A helical minibinder against a bacterial carbonic anhydrase

The starting design is a 66-residue minibinder whose two helices lie against a largely helical face of carbonic anhydrase from a Clostridiaceae bacterium. All structures and changes in binding described here come from computational prediction, and none is measured experimentally.

Target sequence: MDLSTRLKRFKETEYDINREKYDKIVASQNPHTLFITCSDSRIDVEKILQADPGEIFHIRNIANIVPREKEPDNHPSVISAIEYAVKVLGVENIVVCGHSNCGGCAAMMHVQDYETKLPYTSEWIRQSILIRDCVKEKYSELSEAEQLEKLEKLNMVQQLDNLMTYDFVAEKVNAGTLKLLGLYFDISTGVVSEYVFDEEMDDLVKEIIKRREKQFQTEATT

Starting binder sequence: MSRAKRASIAGLKYMLKRLRDWLNEYYSDTRRRIKDEEARRELERRYRESLRFLAERAATVARFER

Backbone model:
Amino acid sequence: MDLSTRLKRFKETEYDINREKYDKIVASQNPHTLFITCSDSRIDVEKILQADPGEIFHIRNIANIVPREKEPDNHPSVISAIEYAVKVLGVENIVVCGHSNCGGCAAMMHVQDYETKLPYTSEWIRQSILIRDCVKEKYSELSEAEQLEKLEKLNMVQQLDNLMTYDFVAEKVNAGTLKLLGLYFDISTGVVSEYVFDEEMDDLVKEIIKRREKQFQTEATT
Amino acid sequence: MSRAKRASIAGLKYMLKRLRDWLNEYYSDTRRRIKDEEARRELERRYRESLRFLAERAATVARFER
Repeated sequence: MDLSTRLKRFKETEYDINREKYDKIVASQNPHTLFITCSDSRIDVEKILQADPGEIFHIRNIANIVPREKEPDNHPSVISAIEYAVKVLGVENIVVCGHSNCGGCAAMMHVQDYETKLPYTSEWIRQSILIRDCVKEKYSELSEAEQLEKLEKLNMVQQLDNLMTYDFVAEKVNAGTLKLLGLYFDISTGVVSEYVFDEEMDDLVKEIIKRREKQFQTEATT
Repeated sequence: MSRAKRASIAGLKYMLKRLRDWLNEYYSDTRRRIKDEEARRELERRYRESLRFLAERAATVARFER
């Protein structure tokens, strides 16, 4: 089916049939949630959330990454979307949703193979290399598929911590007017679960905390 | 202290808070489900170890602010 036919079908079978949903959003948007997920084509956010048009503000990128606060102009596309959602739209939730079989996390596992062929992707996923290192070191005895699953979940969790490096996010979270949530979508089962610590992930989170402390001490002495 | 360093400290504090909140919930839920006394003692031992870890990290992060 070509593009023009798809657009006509949308108008006739979705828009015109569901005018009440679309009439509500003609003049403005009022989303309750900023949803941050991977660009992976298998993730359909509105279907997963059973959301109507206008409910969700979106960020989609490779491996569902939130850059840590450094300078506002390093990653303006991502940072501006977070800022707008929080300051202008007043979203009540920010959700970071990771997923199984993530190509971006798989690329992290083998980043040296991608540095020449995919320089922009490699630079982007390097933001989570500390996390990848922890997984490979801690679980060297596990299969690559098992390591990848741990990385997908741990990477997603770390994006919640990265959100808190922005003053305008932290202020509202601490005031109780903004909630941060971490979700994991298992593509093979359709199950979406909230992150829950287990014994193995607890050890990884502890290791990441120690490494970030060391980074802070090194930077503070220079 | 620079803005980047304040942001790093804020991130660390949030990681510690989130880990503590989830750990307390996990321990409470799991303890209610476990009937075996030896398994309950092991759960309690691991819980106390994790709380000690968090207290030590919180003290370290507080030192970063001084």

The binder's first helix supplies most of the contacts. Its Tyr14 rests on the target's Leu160, Asp161, Met164 and Leu180, while Leu12, Met15 and Leu16 gather around the target's Ile209. From the second helix, Phe53 and Phe64 lie along the target helix spanning Lys206 to Gln217. The binder's Arg3, Arg46 and Arg57 form salt bridges with the target's Glu69, Glu199 and Glu213, respectively. This design is the initial baseline, and any candidate that improves on the baseline replaces it.

The first candidate carries Gly11Tyr, and the predicted effect is negative. The binder's Gly11 only grazes the target's Asp161 and Thr165, and with tyrosine there, no reliable pose emerges. The gap between the helices may be too narrow for an aromatic ring.

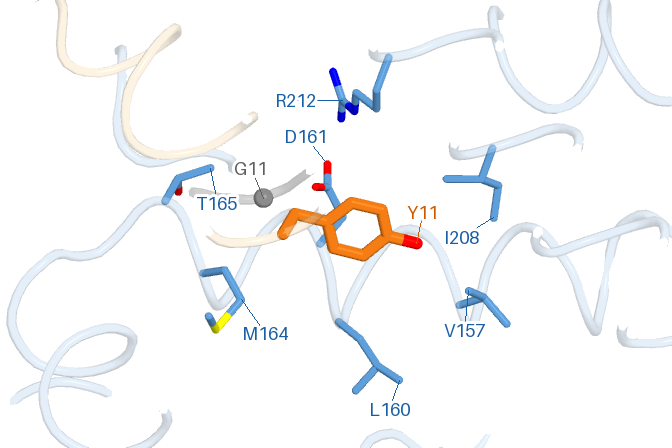
Gly11Tyr near the target's Asp161, Met164 and Thr165, with the old side chain in gray, the new one in orange and target residues in blue. These views use one predicted model apiece and draw its polar contacts as dashes; the text goes by what most predictions agree on, which may be fewer bonds.

With Ala4Lys, Gly11Ser and Tyr26Arg together, predicted binding is much stronger. Ser11, small and polar, hydrogen-bonds to the backbone of the target's Asp161. Tyr26 has no steady partner, whereas Arg26 bonds to the backbone of the target's Phe197 and forms a salt bridge with Asp202. Lys4 merely brushes the target's Glu69, as alanine does, and also Glu219. The new polar bonds plausibly help, though this candidate cannot apportion the credit. All three edits enter the baseline.

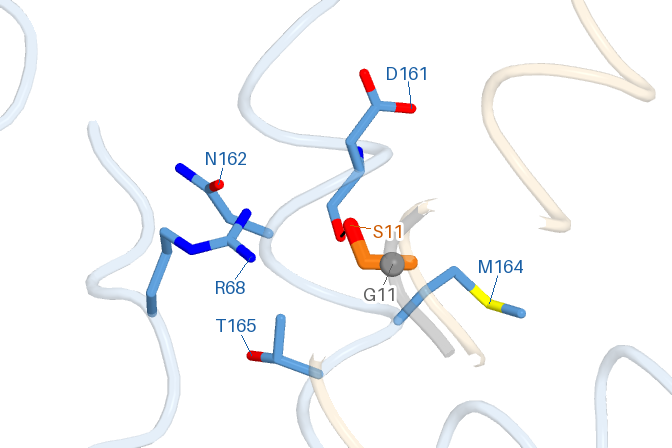
Gly11Ser beside the target's Asp161, Asn162 and Thr165.

Met15Tyr makes a far poorer predicted binder. The flexible methionine fits against the target's Asp161, Ile208 and Ile209, but the tyrosine variant cannot be placed with confidence. A broad, rigid ring probably crowds this part of the first helix.

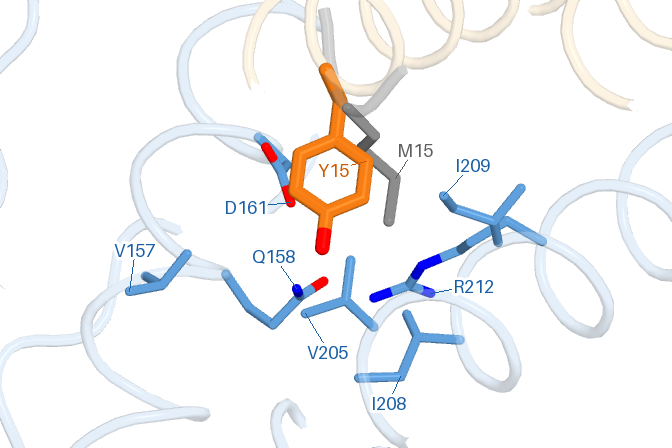
Met15Tyr, laid onto the earlier pose, among the target's Asp161, Ile208 and Ile209.

Ala7Asp underperforms badly in silico. Alanine sits against the target's Thr165, and aspartate leaves the binder without a dependable pose. Both the added bulk and a negative charge near the target's Glu69 and Asp167 could be responsible.

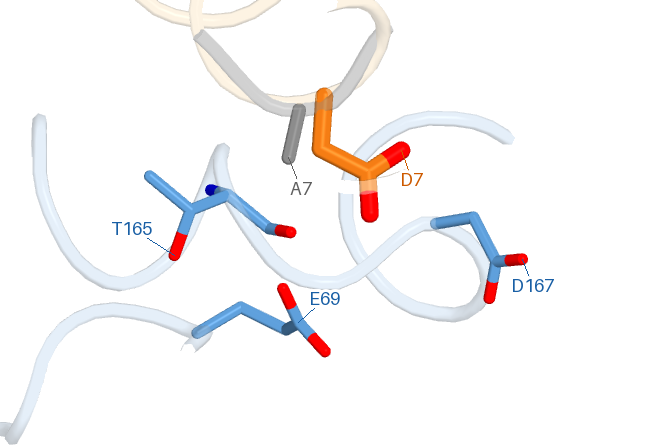
Ala7Asp, laid onto the earlier pose, near the target's Glu69, Thr165 and Asp167.

A candidate combining Lys5Tyr, Tyr14Phe, Trp22Gln and Arg26Lys comes out far behind in the prediction. Tyr5 still meets the target's Phe216 and Ala220, and Phe14 retains the tyrosine's neighbours despite lacking its hydroxyl. Gln22 trades packing on the target's Phe197 for a hydrogen bond to the backbone of Tyr195. Lys26 lies along the target's Val196 to Asp198 and keeps the Phe197 backbone bond, but loses the salt bridge to Asp202. The lost packing and charge pairing are possible causes, although neither is isolated.

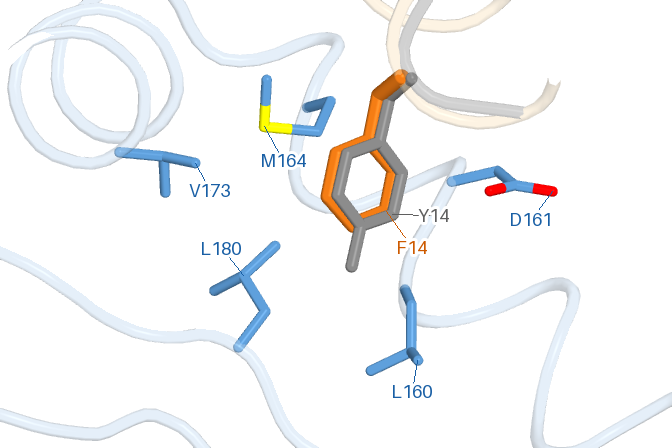
Tyr14Phe against the target's Leu160, Asp161, Met164 and Leu180.

Arg26Tyr restores the starting residue, and predicted binding is weaker. Tyrosine hydrogen-bonds to the target's Glu199 but gives up arginine's links to Phe197 and Asp202. The binder's Leu19 and Trp22 gain contacts with Phe197, without making up the difference. This single edit suggests that arginine, whose positive charge suits the acidic loop, contributes to the earlier gain.

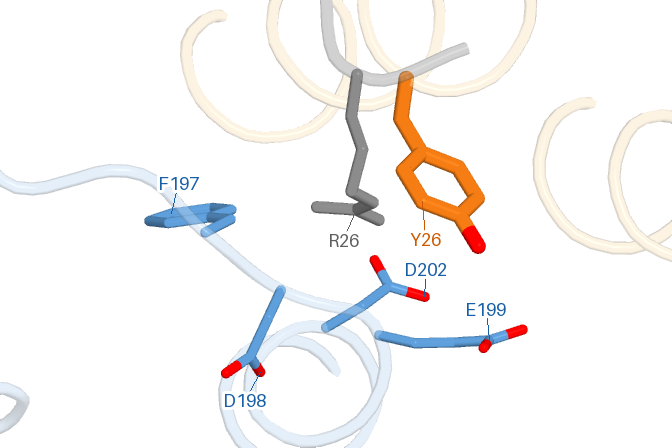
Arg26Tyr beside the target's Phe197, Glu199 and Asp202.

For Phe64Gln, the predicted effect is strongly negative. Near the end of the second helix, phenylalanine covers the target's Glu213, Phe216 and Gln217, while glutamine reaches only Phe216. The binder's Lys5 and Arg57 also lose some packing, though Leu19 and Arg26 gain some. A broad nonpolar ring appears to cover this surface better than a polar amide.

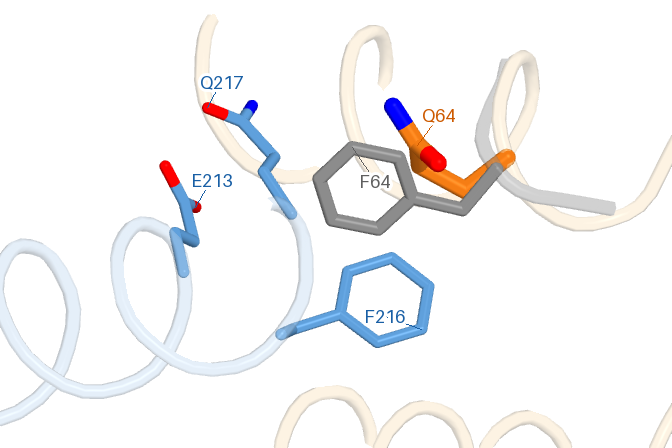
Phe64Gln opposite the target's Glu213, Phe216 and Gln217.

Predicted binding is also much weaker with Arg46Asn. Arginine reaches from the second helix to pair with the target's Glu199, whereas the short, neutral asparagine finds no lasting partner. Contacts shift along the first helix too, where Arg18 leaves its salt bridge with the target's Asp161 and settles on Phe197. The Glu199 pairing may therefore help hold the whole binder in position.

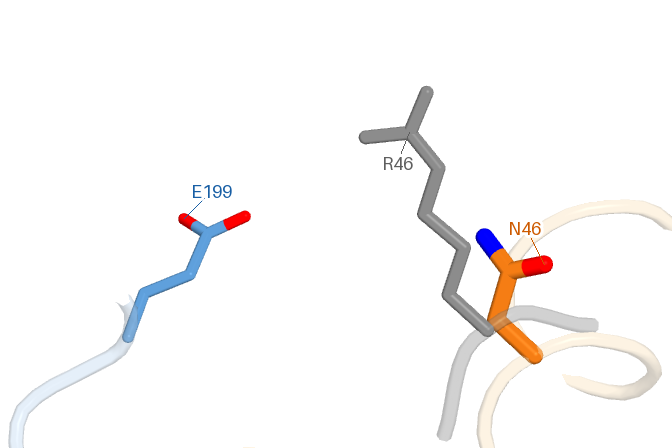
Arg46Asn facing the target's Glu199.

Tyr14Val, Arg26Tyr, Arg46His and Arg57Tyr together give a much poorer predicted binder, with no well-defined pose. The candidate shrinks the side chain lying on the target's Leu160 and Met164, and removes the arginines paired with its Asp202, Glu199 and Glu213. Arg26Tyr is already unfavorable alone, but the share of each edit here is unknown.

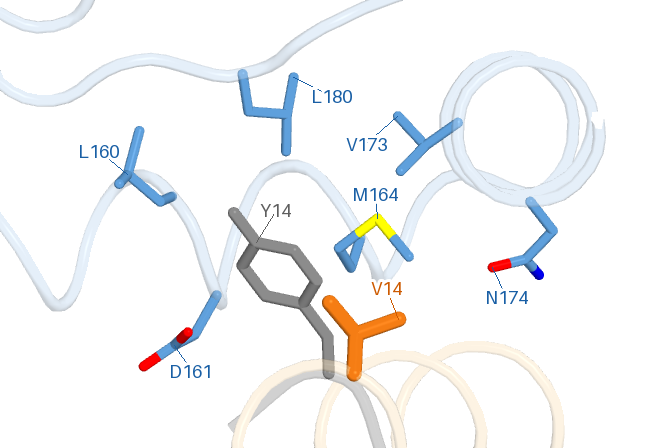
Tyr14Val, laid onto the earlier pose, near the target's Leu160, Met164 and Leu180.

The combination of Tyr14Ile, Met15Ser, Arg18Lys and Arg57Lys underperforms by a wide margin in silico. In the baseline, Tyr14 and Met15 pack around the target's Asp161, Arg18 pairs with it, and Arg57 pairs with Glu213. The variant has no trustworthy pose, so the cause remains open. Lysine preserves charge but lacks arginine's reach and broad hydrogen-bonding group, and the other two edits reduce nonpolar surface.

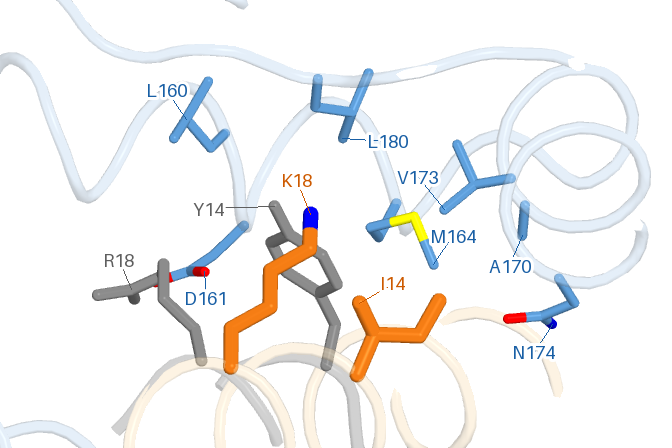
Arg18Lys and Tyr14Ile, laid onto the earlier pose, near the target's Leu160, Asp161 and Met164.

Lys4Arg leaves predicted binding essentially unchanged. Lysine skims the target's Glu69 and Glu219, and arginine adds only glancing contact with Lys70 and Glu71. Either basic residue seems acceptable at this loosely engaged edge, and the baseline keeps lysine.

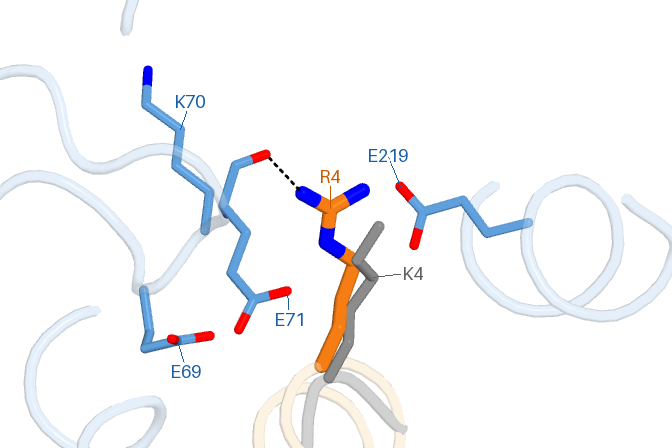
Lys4Arg near the target's Glu69, Lys70, Glu71 and Glu219.

Ala7Gly comes out ahead in the prediction and joins the baseline. Alanine's packing on the target's Thr165 gives way to faint contact with Met164 and Thr165. The binder's Trp22 gains a hydrogen bond to the target's Phe197 backbone, but that bond also appears in poorer candidates, so the contacts do not explain the gain. Taken with the aspartate result, it suggests that position 7 has little room.

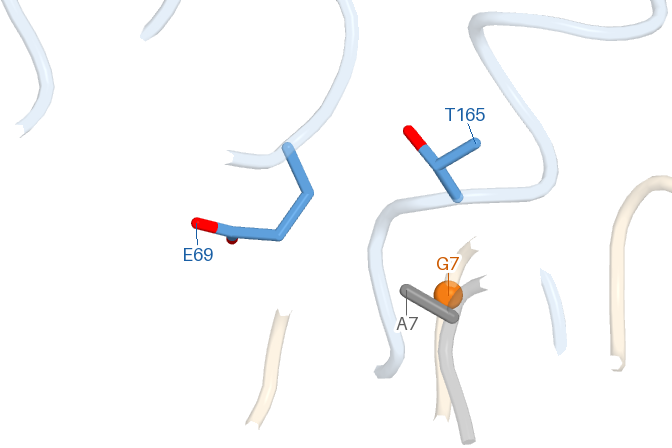
Ala7Gly near the target's Glu69 and Thr165.

Ser8Ala, Met15Ser, Leu23Ile and Phe53Trp jointly yield a better predicted binder, which becomes the baseline. Ala8 stays on the target's Phe216, and Ile23, like leucine, scarcely reaches Asp202. Ser15 gives up the target's Ile208, keeps Ile209 and hydrogen-bonds to Asp161, so serine can be accommodated here despite its presence in an earlier, poorer candidate. The larger ring of Trp53 adds the target's Ile209 to its contacts with Lys206 and Lys210. The binder's Leu12 and Leu19 gain packing, while Arg57 and Thr60 lose some and Ser50 loses its hydrogen bond. The helices may be settling differently, but no single edit can be credited.

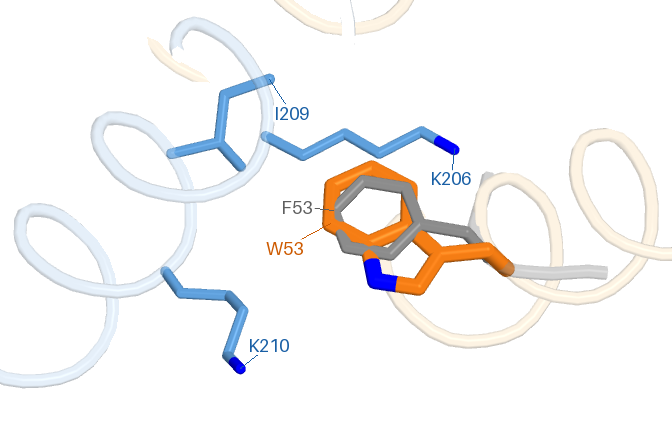
Phe53Trp against the target's Lys206, Ile209 and Lys210.

With Arg3Glu, Tyr14Ala and Trp53Glu, the predicted effect is sharply negative, and the binder's placement becomes uncertain. Arg3Glu reverses a charge paired with the target's Glu69 and Glu71. Tyr14Ala removes the ring from the target's Leu160 patch, and Trp53Glu replaces the ring on Ile209 with an acid. Any of these could contribute.

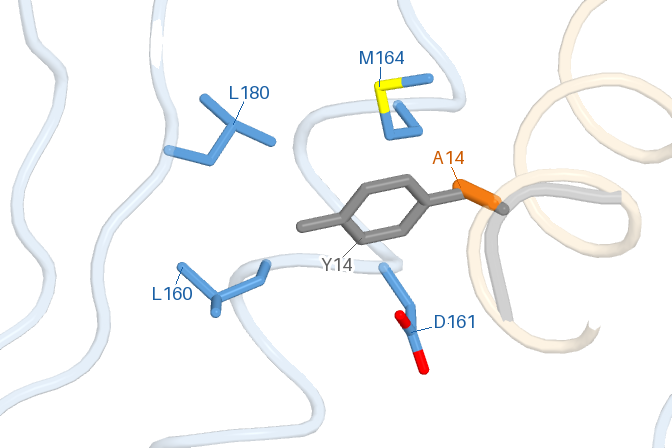
Tyr14Ala, laid onto the earlier pose, near the target's Leu160, Asp161, Met164 and Leu180.

Trp22His performs about as well as the baseline in silico and is not retained. Tryptophan lies on the target's Val196 and Phe197, while histidine keeps the Phe197 contact and hydrogen-bonds to its backbone. The binder's Arg3 also loses packing on the target's Glu71. The polar bond may offset the smaller ring.

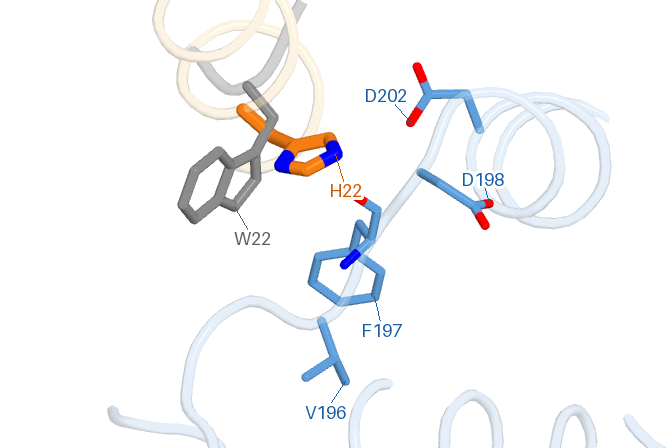
Trp22His beside the target's Val196 and Phe197.

The best design overall carries Ala4Lys, Ala7Gly, Ser8Ala, Gly11Ser, Met15Ser, Leu23Ile, Tyr26Arg and Phe53Trp. Its interface is confidently modelled, and its predicted binding is much stronger than that of the starting design.

Final binder sequence: MSRKKRGAIASLKYSLKRLRDWINERYSDTRRRIKDEEARRELERRYRESLRWLAERAATVARFER

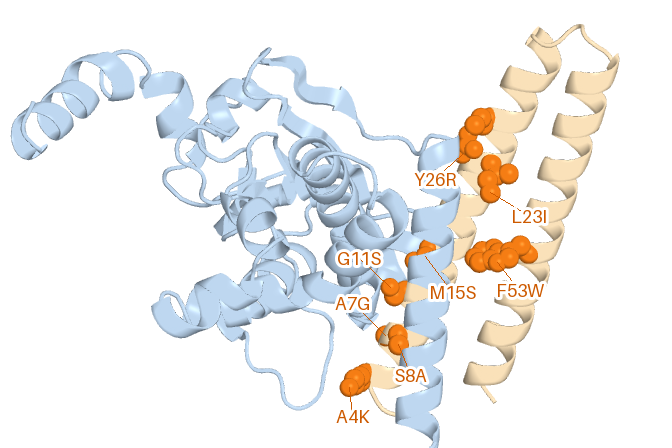
The whole final complex, with the target in pale blue, the binder in pale orange and side chains that differ from the start as orange spheres.

Against this target, the predictions favor a first helix with small residues at binder positions 7, 11 and 15, where it passes the target's Asp161, Thr165 and Ile209. Glycine does best among the residues tried at 7, and serines at 11 and 15 offer hydrogen bonds to Asp161. Aspartate at 7 and tyrosine at 11 or 15 are disfavored.

The predictions also favor rings on the target's nonpolar surfaces: binder Phe64 on Phe216, Trp53 on Ile209, and tryptophan or histidine at 22 on Phe197, with binder leucines 12, 16 and 19 filling in along the target helix. Binder Tyr14 appears worth keeping, although it is only ever replaced alongside other edits. Around this packing, the target's acids call for long, basic side chains. The evidence is clearest for binder Arg26 at Asp202 and Arg46 at Glu199, and less direct for Arg3, Arg18 and Arg57. Neutralizing the arginine at 26 or 46, or exchanging the ring at 64 for a polar amide, is predicted to weaken binding.